Side-chain edits in a minibinder against a halobacterial output domain-containing protein

The starting design was a helical minibinder of 66 residues that laid its first helix across the target, a halobacterial output domain-containing protein from an Actinomycetes bacterium. Nothing here was measured: every structure and every effect on binding is a computed prediction.

Target sequence: MTEAREARLAHNESVFRTVNESINGIAIALGGDQPYEFICECSTSDCFERLVLTLAEYEHVRADGAYFLLAAGHEDIEVELVVETHDAYVIVEKDGVAGLAAHDADPRA

Starting design: QPPSSEDEEMRRFVIRVLAIAYVIIRRNGADVDEEEMIREWLREGLIEEEDVRELREAIAEELARQ

A model of the two together, with the target as the first chain:
């Protein structure tokens, strides 16, 4: 479970981020302050939620390489730290929180 | 020889995400050539050549869902 889950999470993370960067790069060429559609970056294989952000809002998500854009309620608080909460979406930190949570739960620490 | 169910599930998932992404790009107002977008994703390693036909079909399906 752990190795296969970690591989799936890493793969999905790479795909979602790459896809949203493609959407962003194309939307930058269009310009403007209107919102654009992006994809929820949660790690499940059955999530296809679409999120609506302005370019400035999306760039804020990408300002930290550990931040990810998730539909509200799709976060897994056992492995993700919610950094910001908005009506339709949340920004989470994935890798650091998962590592810290595992370390903190170690009874031998 | 059938692929493992986990490998196939992941492959189909990626294809579906890319199809949805293309529809999103069009809804955002971009006039992006479908074949150019597919070539970019091949170049980035998100899919393989053997997946391209299925991606085209998934894009058509997603466009019809509107």
């Amino acid at each position: 479970m752990t190795e296969a889950r970690e591989a799936r999470l890493a793969h999905n993370e790479s795909v979602f981020r790459t896809v949203n960067e493609s959407i962003n790069g194309i939307a930058i060429a269009l310009g403007g302050d209107q919102p654009y559609e992006f994809i929820c970056e949660c790690s499940t294989s059955d999530c296809f939620e679409r999120l609506v952000l302005t370019l400035a809002e999306y760039e804020h998500v990408r300002a930290d390489g550990a931040y990810f854009l998730l539909a509200a309620g799709h976060e897994d608080i056992e492995v993700e730290l919610v950094v910001e909460t908005h009506d339709a979406y949340v920004i989470v930190e994935k890798d650091g929180v998962a590592g810290l949570a595992a370390h903190d739960a170690d009874p031998r620490a | 020889q059938p692929p493992s169910s986990e490998d196939e599930e992941m492959r189909r998932f990626v294809i579906r995400v890319l199809a949805i992404a293309y529809v999103i790009i069009r809804r955002n107002g971009a006039d992006v050539d479908e074949e150019e977008m597919i070539r970019e994703w091949l170049r980035e390693g998100l899919i393989e050549e053997e997946d391209v036909r299925e991606l085209r079909e998934a894009i058509a399906e997603e466009l019809a869902r509107q």

Early in that helix, binder residues F13 and V17 lay against target F16, while F13, R16 and I20 of the binder gathered around target F48. Farther along, binder I24 and I25 met target I23, and binder R27 and N28 reached a target strand at E37. From a loop, binder L46 touched target V15 and T18.

Each variant was made from the best design so far, called the reference, and compared with it. Below, residues belong to the binder unless marked as the target's.

The first variant carried M10→I, at a first-helix position that rested against target R8. The model found it about as likely to bind as the starting design, and the edit was not kept. Isoleucine still touched target R8 and also reached target H11, to no evident benefit.

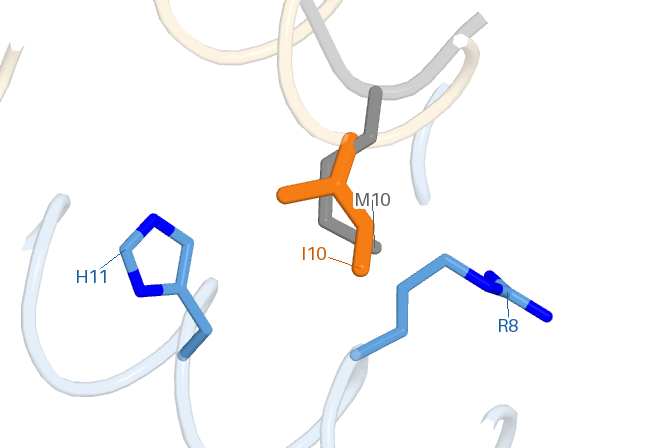
M10→I beside target R8 and H11, with the old side chain in gray, the new one in orange and target residues in blue. Dashes in these pictures mark polar contacts in a single prediction; the text goes by what most predictions agree on, which may be fewer bonds.

L18→A shortened a first-helix side chain that only grazed target V19. This edit was predicted to stabilize the complex, and the variant became the reference. Alanine itself made little contact, but V17 and A21 now settled against target V19. Removing the bulky leucine probably let the helix sit closer.

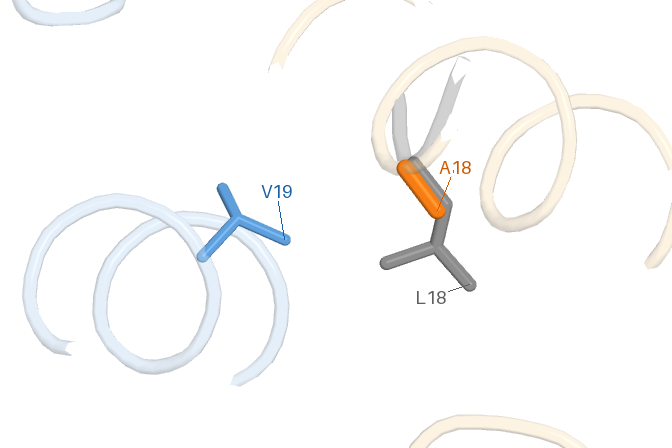
L18→A next to target V19.

I24→N and I25→G came together. I24 had lain among target I23, E37, I39 and R50, and I25 against target I23 and I26. The variant was far less likely to bind, by the model, which could not place it on the target with confidence. A polar amide and a glycine would likely cover this largely hydrophobic patch poorly, and glycine may also have loosened the helix.

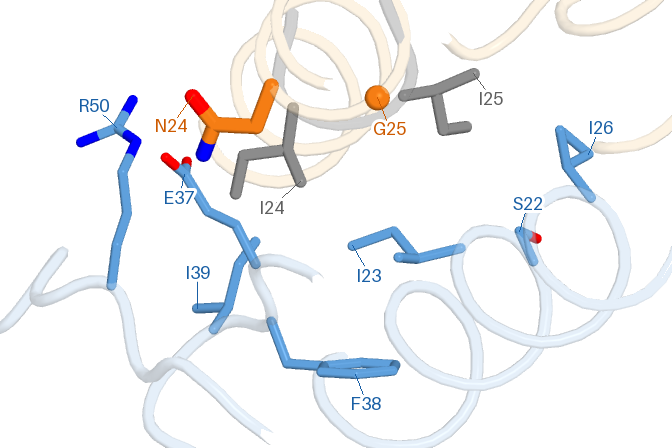
I24→N and I25→G laid onto the earlier design's pose, near target I23, I26, E37, I39 and R50.

Another variant combined I24→Y, R27→K and N28→R. Beside I24 and its patch, R27 just brushed target E37, while N28 touched target Y36 and hydrogen-bonded to the backbone of target E37. A much weaker binder was expected. Y24 took over the bond to that backbone, R28 bonded to the backbone of target P35, and K27 found no lasting partner. A21 lost its contact with target V19, suggesting that the larger side chains had displaced the helix.

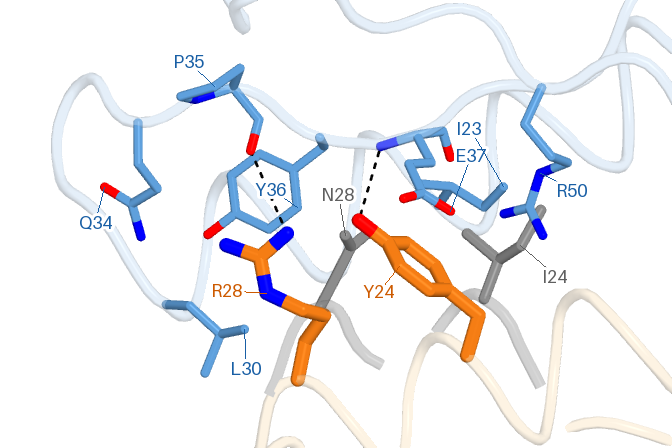
I24→Y and N28→R with target I23, P35, Y36, E37 and R50.

F13→V replaced the ring lying against target F16 and F48, and A30→I enlarged a loop residue at the fringe of target I26 and L30. Together they were expected to reduce affinity sharply. Valine still reached both target rings, but I30 made no stable contact and N28 lost its bond to the target backbone. Valine may have filled the aromatic site less completely, although the loop edit could have contributed.

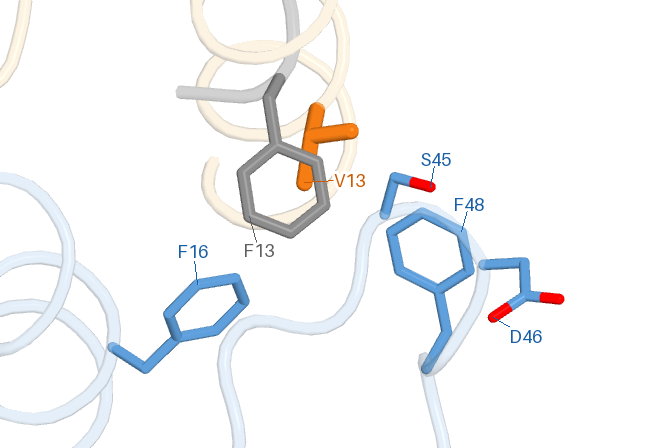
F13→V among target F16, S45, D46 and F48.

Near the amino terminus, P3→L and S5→P changed two residues with no persistent target contact. Predicted affinity was essentially unchanged, and the reference stood. The new residues did not engage the target either, which likely explains the indifference.

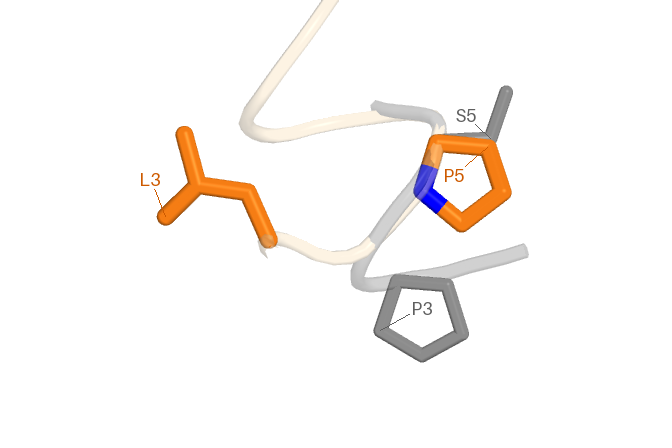
P3→L and S5→P, with the old binder laid onto the new pose and no target residue near enough to draw.

E9→Y was paired with M10→H. E9 had no regular partner in the reference, and M10 touched target R8. The pair was expected neither to help nor to hurt and was set aside. Y9 hydrogen-bonded to target S45, H10 did so to target N12, and D7 gained a salt bridge with target R8. Such polar contacts may have done little more than replace bonds to water.

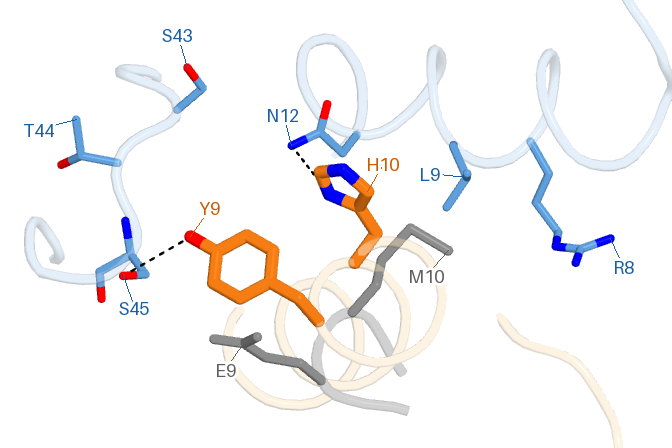
E9→Y and M10→H near target R8, N12 and S45.

V17→E changed the valine lying against target F16, V19 and F48, and A30→P the loop alanine that skimmed target I26 and L30. The combination was predicted to destabilize the complex severely. No reliable placement emerged. Burying a carboxylate among hydrophobic side chains was the probable cost, though proline may also have strained the loop.

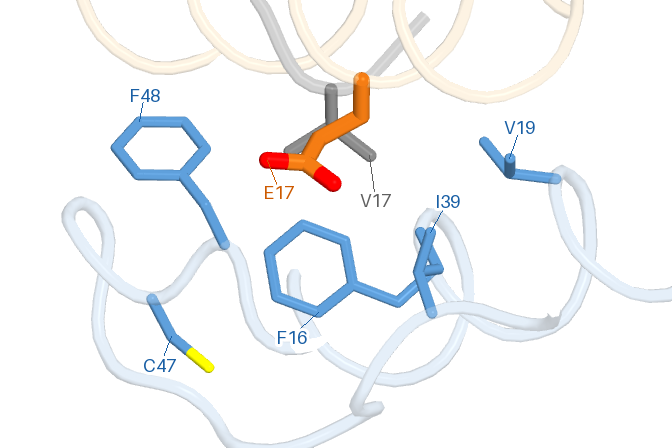
V17→E among target F16, V19, I39 and F48.

E9→Y returned, now with M10→R, again replacing the unengaged glutamate and the methionine on target R8. This variant was expected to be a stronger binder, and both edits were carried forward. Y9 lay against target R8 and hydrogen-bonded to target N12, while R10 rested on target H11. Only position 10 distinguished this pair from the earlier one with histidine. The flexible arginine perhaps let both residues fit along the target helix, but whether tyrosine was needed remained untested.

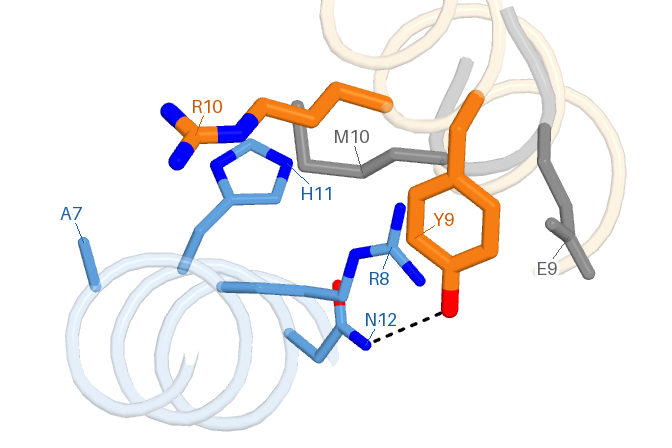
E9→Y and M10→R beside target A7, R8, H11 and N12.

V14→A, V23→A and I25→M all fell in the first helix. V14 had rested on target V15, V23 had grazed target R50, and I25 had met target I23 and I26. The set was expected to enhance affinity and gave the new reference. The alanines made little or no contact, while M25 kept both isoleucine partners and added target S22. R10 gained a backbone hydrogen bond with target H11, and R27 came against target R50. Methionine's reach or the trimmed valines could have improved the fit; their shares could not be separated.

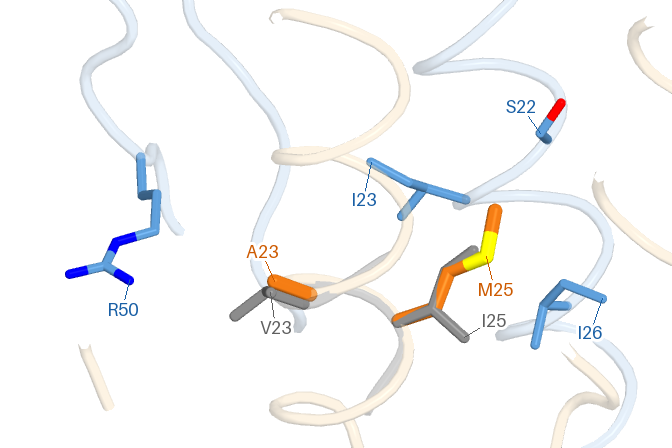
I25→M and V23→A near target S22, I23, I26 and R50.

F13→I came with L46→I. The ring now touched target N12, V15, F16 and F48, and the loop leucine target V15 and T18. By the model, this variant was less likely to bind. I46 kept both partners, whereas I13 held only target F16, and Y9 and R10 lost their hydrogen bonds to the target. The missing ring seemed the likelier cause.

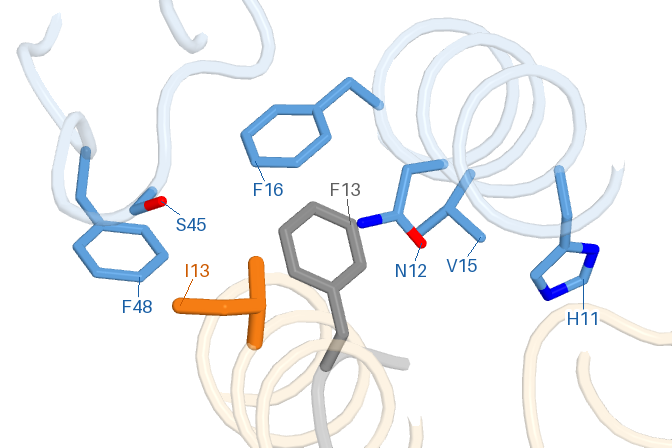
F13→I with target N12, V15, F16 and F48.

The same ring was replaced in a variant joining F13→I to R16→K and A18→S. R16 had lain on target F48, and A18 at the edge of target V19. These edits were expected to hurt badly. K16 and S18 preserved those contacts, but I13 reached only target F16 and S45. This again suggested that isoleucine could not span the aromatic site, though the larger loss may have involved the other edits.

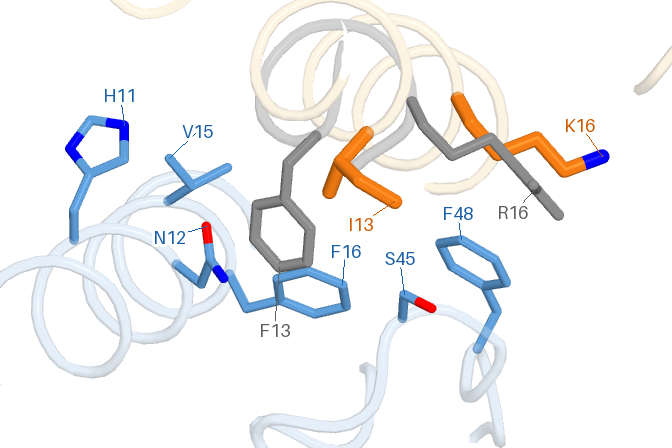
F13→I and R16→K near target V15, F16, S45 and F48.

R27→H and W41→N altered two helices. R27 had formed a salt bridge with target E37 beside the like-charged target R50, and W41, in the second helix, had covered and hydrogen-bonded to target S22. Predicted affinity fell steeply. H27 hydrogen-bonded to target E37, but N41 was disengaged, and V17 lost target F16 and V19. Losing the salt bridge, the indole or both may have unseated the first helix.

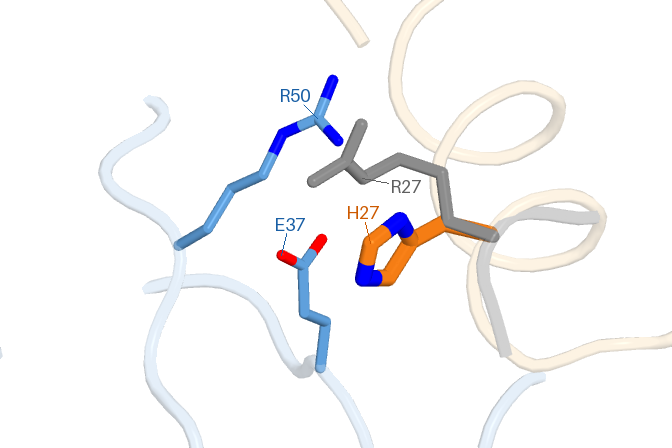
R27→H beside target E37 and R50.

D7→E and E50→A changed residues in the first and third helices that had no regular target partner, while M25→I reverted the methionine on target S22, I23 and I26. The variant was about as likely to bind, by the model, and was not adopted. I25 gave up target S22, and A21 lost target I23. Either hydrophobic residue apparently served at position 25, so methionine alone was unlikely to explain the earlier gain.

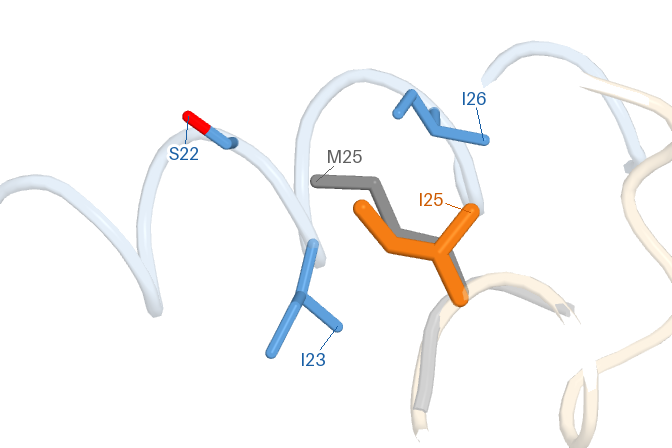
M25→I next to target S22, I23 and I26.

R16→E reversed the charge of the side chain on target F48, and L46→Q made the loop residue on target V15 and T18 polar. A far weaker binder was expected. E16 still touched target F48, but Q46 left the target, V17 lost target F16, and I20 lost target I39. The loop may have lost a hydrophobic anchor, and glutamate may have suited this acidic target poorly.

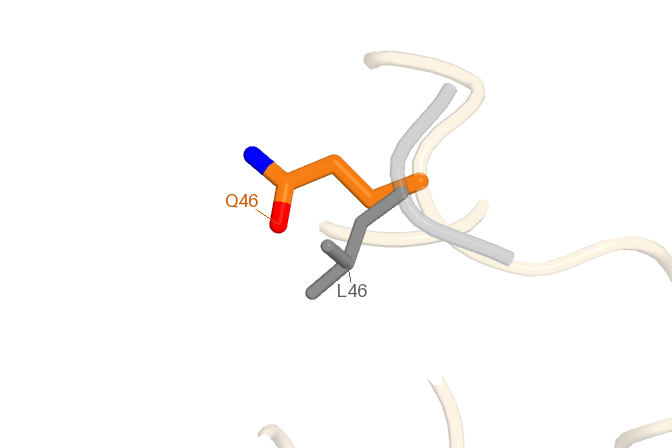
L46→Q, with the old binder laid onto the new pose and no target residue near enough to draw.

N28→Q added one methylene to the residue that touched target Y36 and bonded to the backbone of target E37. The edit was predicted to destabilize the complex. Glutamine kept those contacts, but neighboring R27 no longer lay snugly against target E37 and R50. The longer amide probably held this end of the helix slightly farther from the strand.

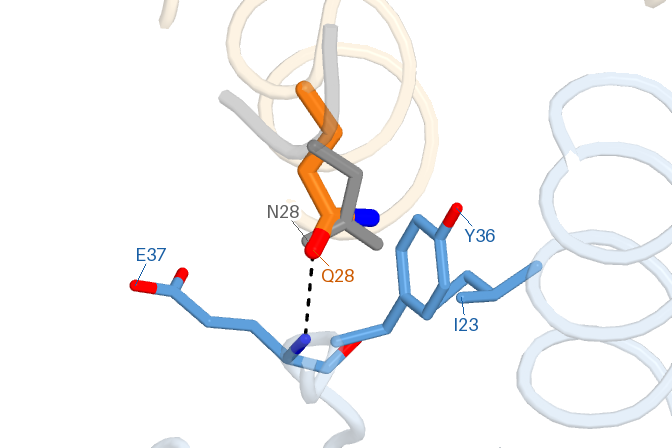
N28→Q near target I23, Y36 and E37.

F13→Y added a hydroxyl to the ring against target F16 and F48, while N28→S shortened the residue at target Y36 and E37. Binding became much less likely, by the model. Y13 hydrogen-bonded to the backbone of target C47 but left target N12 and V15. S28 missed the backbone of target E37, and R27 again loosened. The hydroxyl may have shifted the ring, and serine was probably too short to reach.

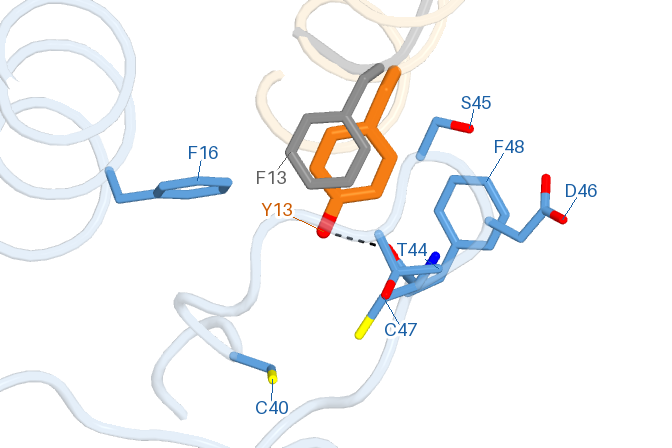
F13→Y, with the old binder laid onto the new pose, near target F16, S45, C47 and F48.

E6→W replaced a glutamate early in the first helix that formed a salt bridge with target R8. No real change in affinity was predicted, and glutamate stayed. Tryptophan lay against target A7 and R8, apparently exchanging one peripheral contact for another of similar worth.

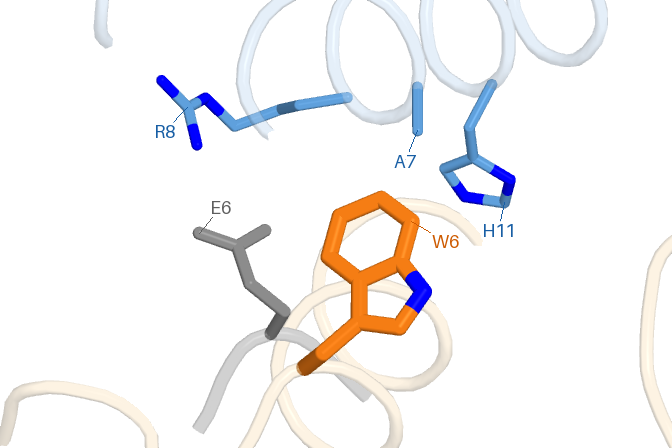
E6→W beside target A7, R8 and H11.

M37→Q changed a second-helix residue that only brushed target S22. The complex was predicted to be about equally stable, and the reference was retained. Glutamine skimmed target S22 and I26, probably too lightly for its polarity to matter.

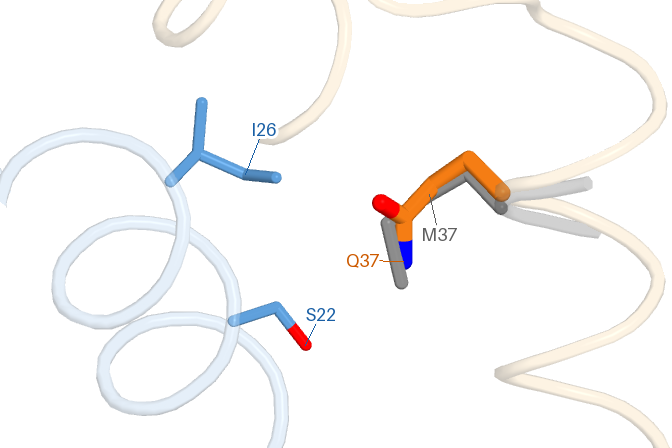
M37→Q near target S22 and I26.

The best design overall therefore carried E9→Y, M10→R, V14→A, L18→A, V23→A and I25→M. It was expected to be a far stronger binder than the starting design, and its interface was modelled with confidence.

Final design: QPPSSEDEYRRRFAIRVAAIAYAIMRRNGADVDEEEMIREWLREGLIEEEDVRELREAIAEELARQ

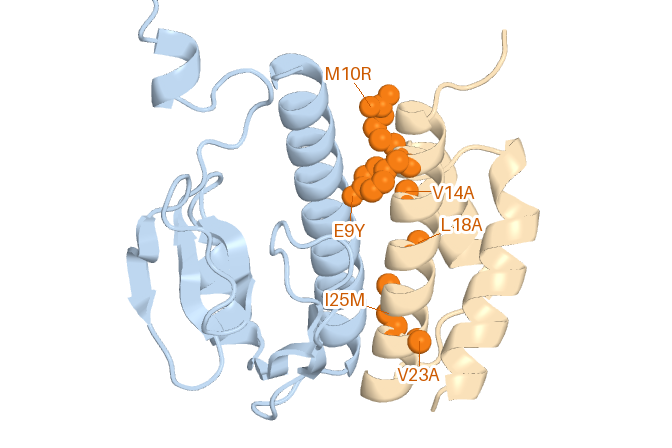
The final complex, with the target in pale blue, the binder in pale orange and the side chains that differ from the start as orange spheres.

Against this target, the predictions favor a helix with a closely fitting hydrophobic face. That face has phenylalanine at 13 against target F16 and F48, aliphatic residues at 17, 20 and 24, and methionine or isoleucine at 25 over target I23 and I26. Alanine is preferred to leucine at 18, apparently letting V17 and A21 reach target V19, and alanines also fit at 14 and 23.

Around this core, the predictions favor Y9 with R10 along the target helix, R16 on target F48, R27 and N28 at target E37, W41 on target S22, and a hydrophobic residue at 46. They argue against lengthening N28. With less certainty, because those edits came in groups, they also argue against replacing F13, R27 or W41, making position 16 acidic, putting glycine at 25, or placing polar side chains at 17, 24 or 46.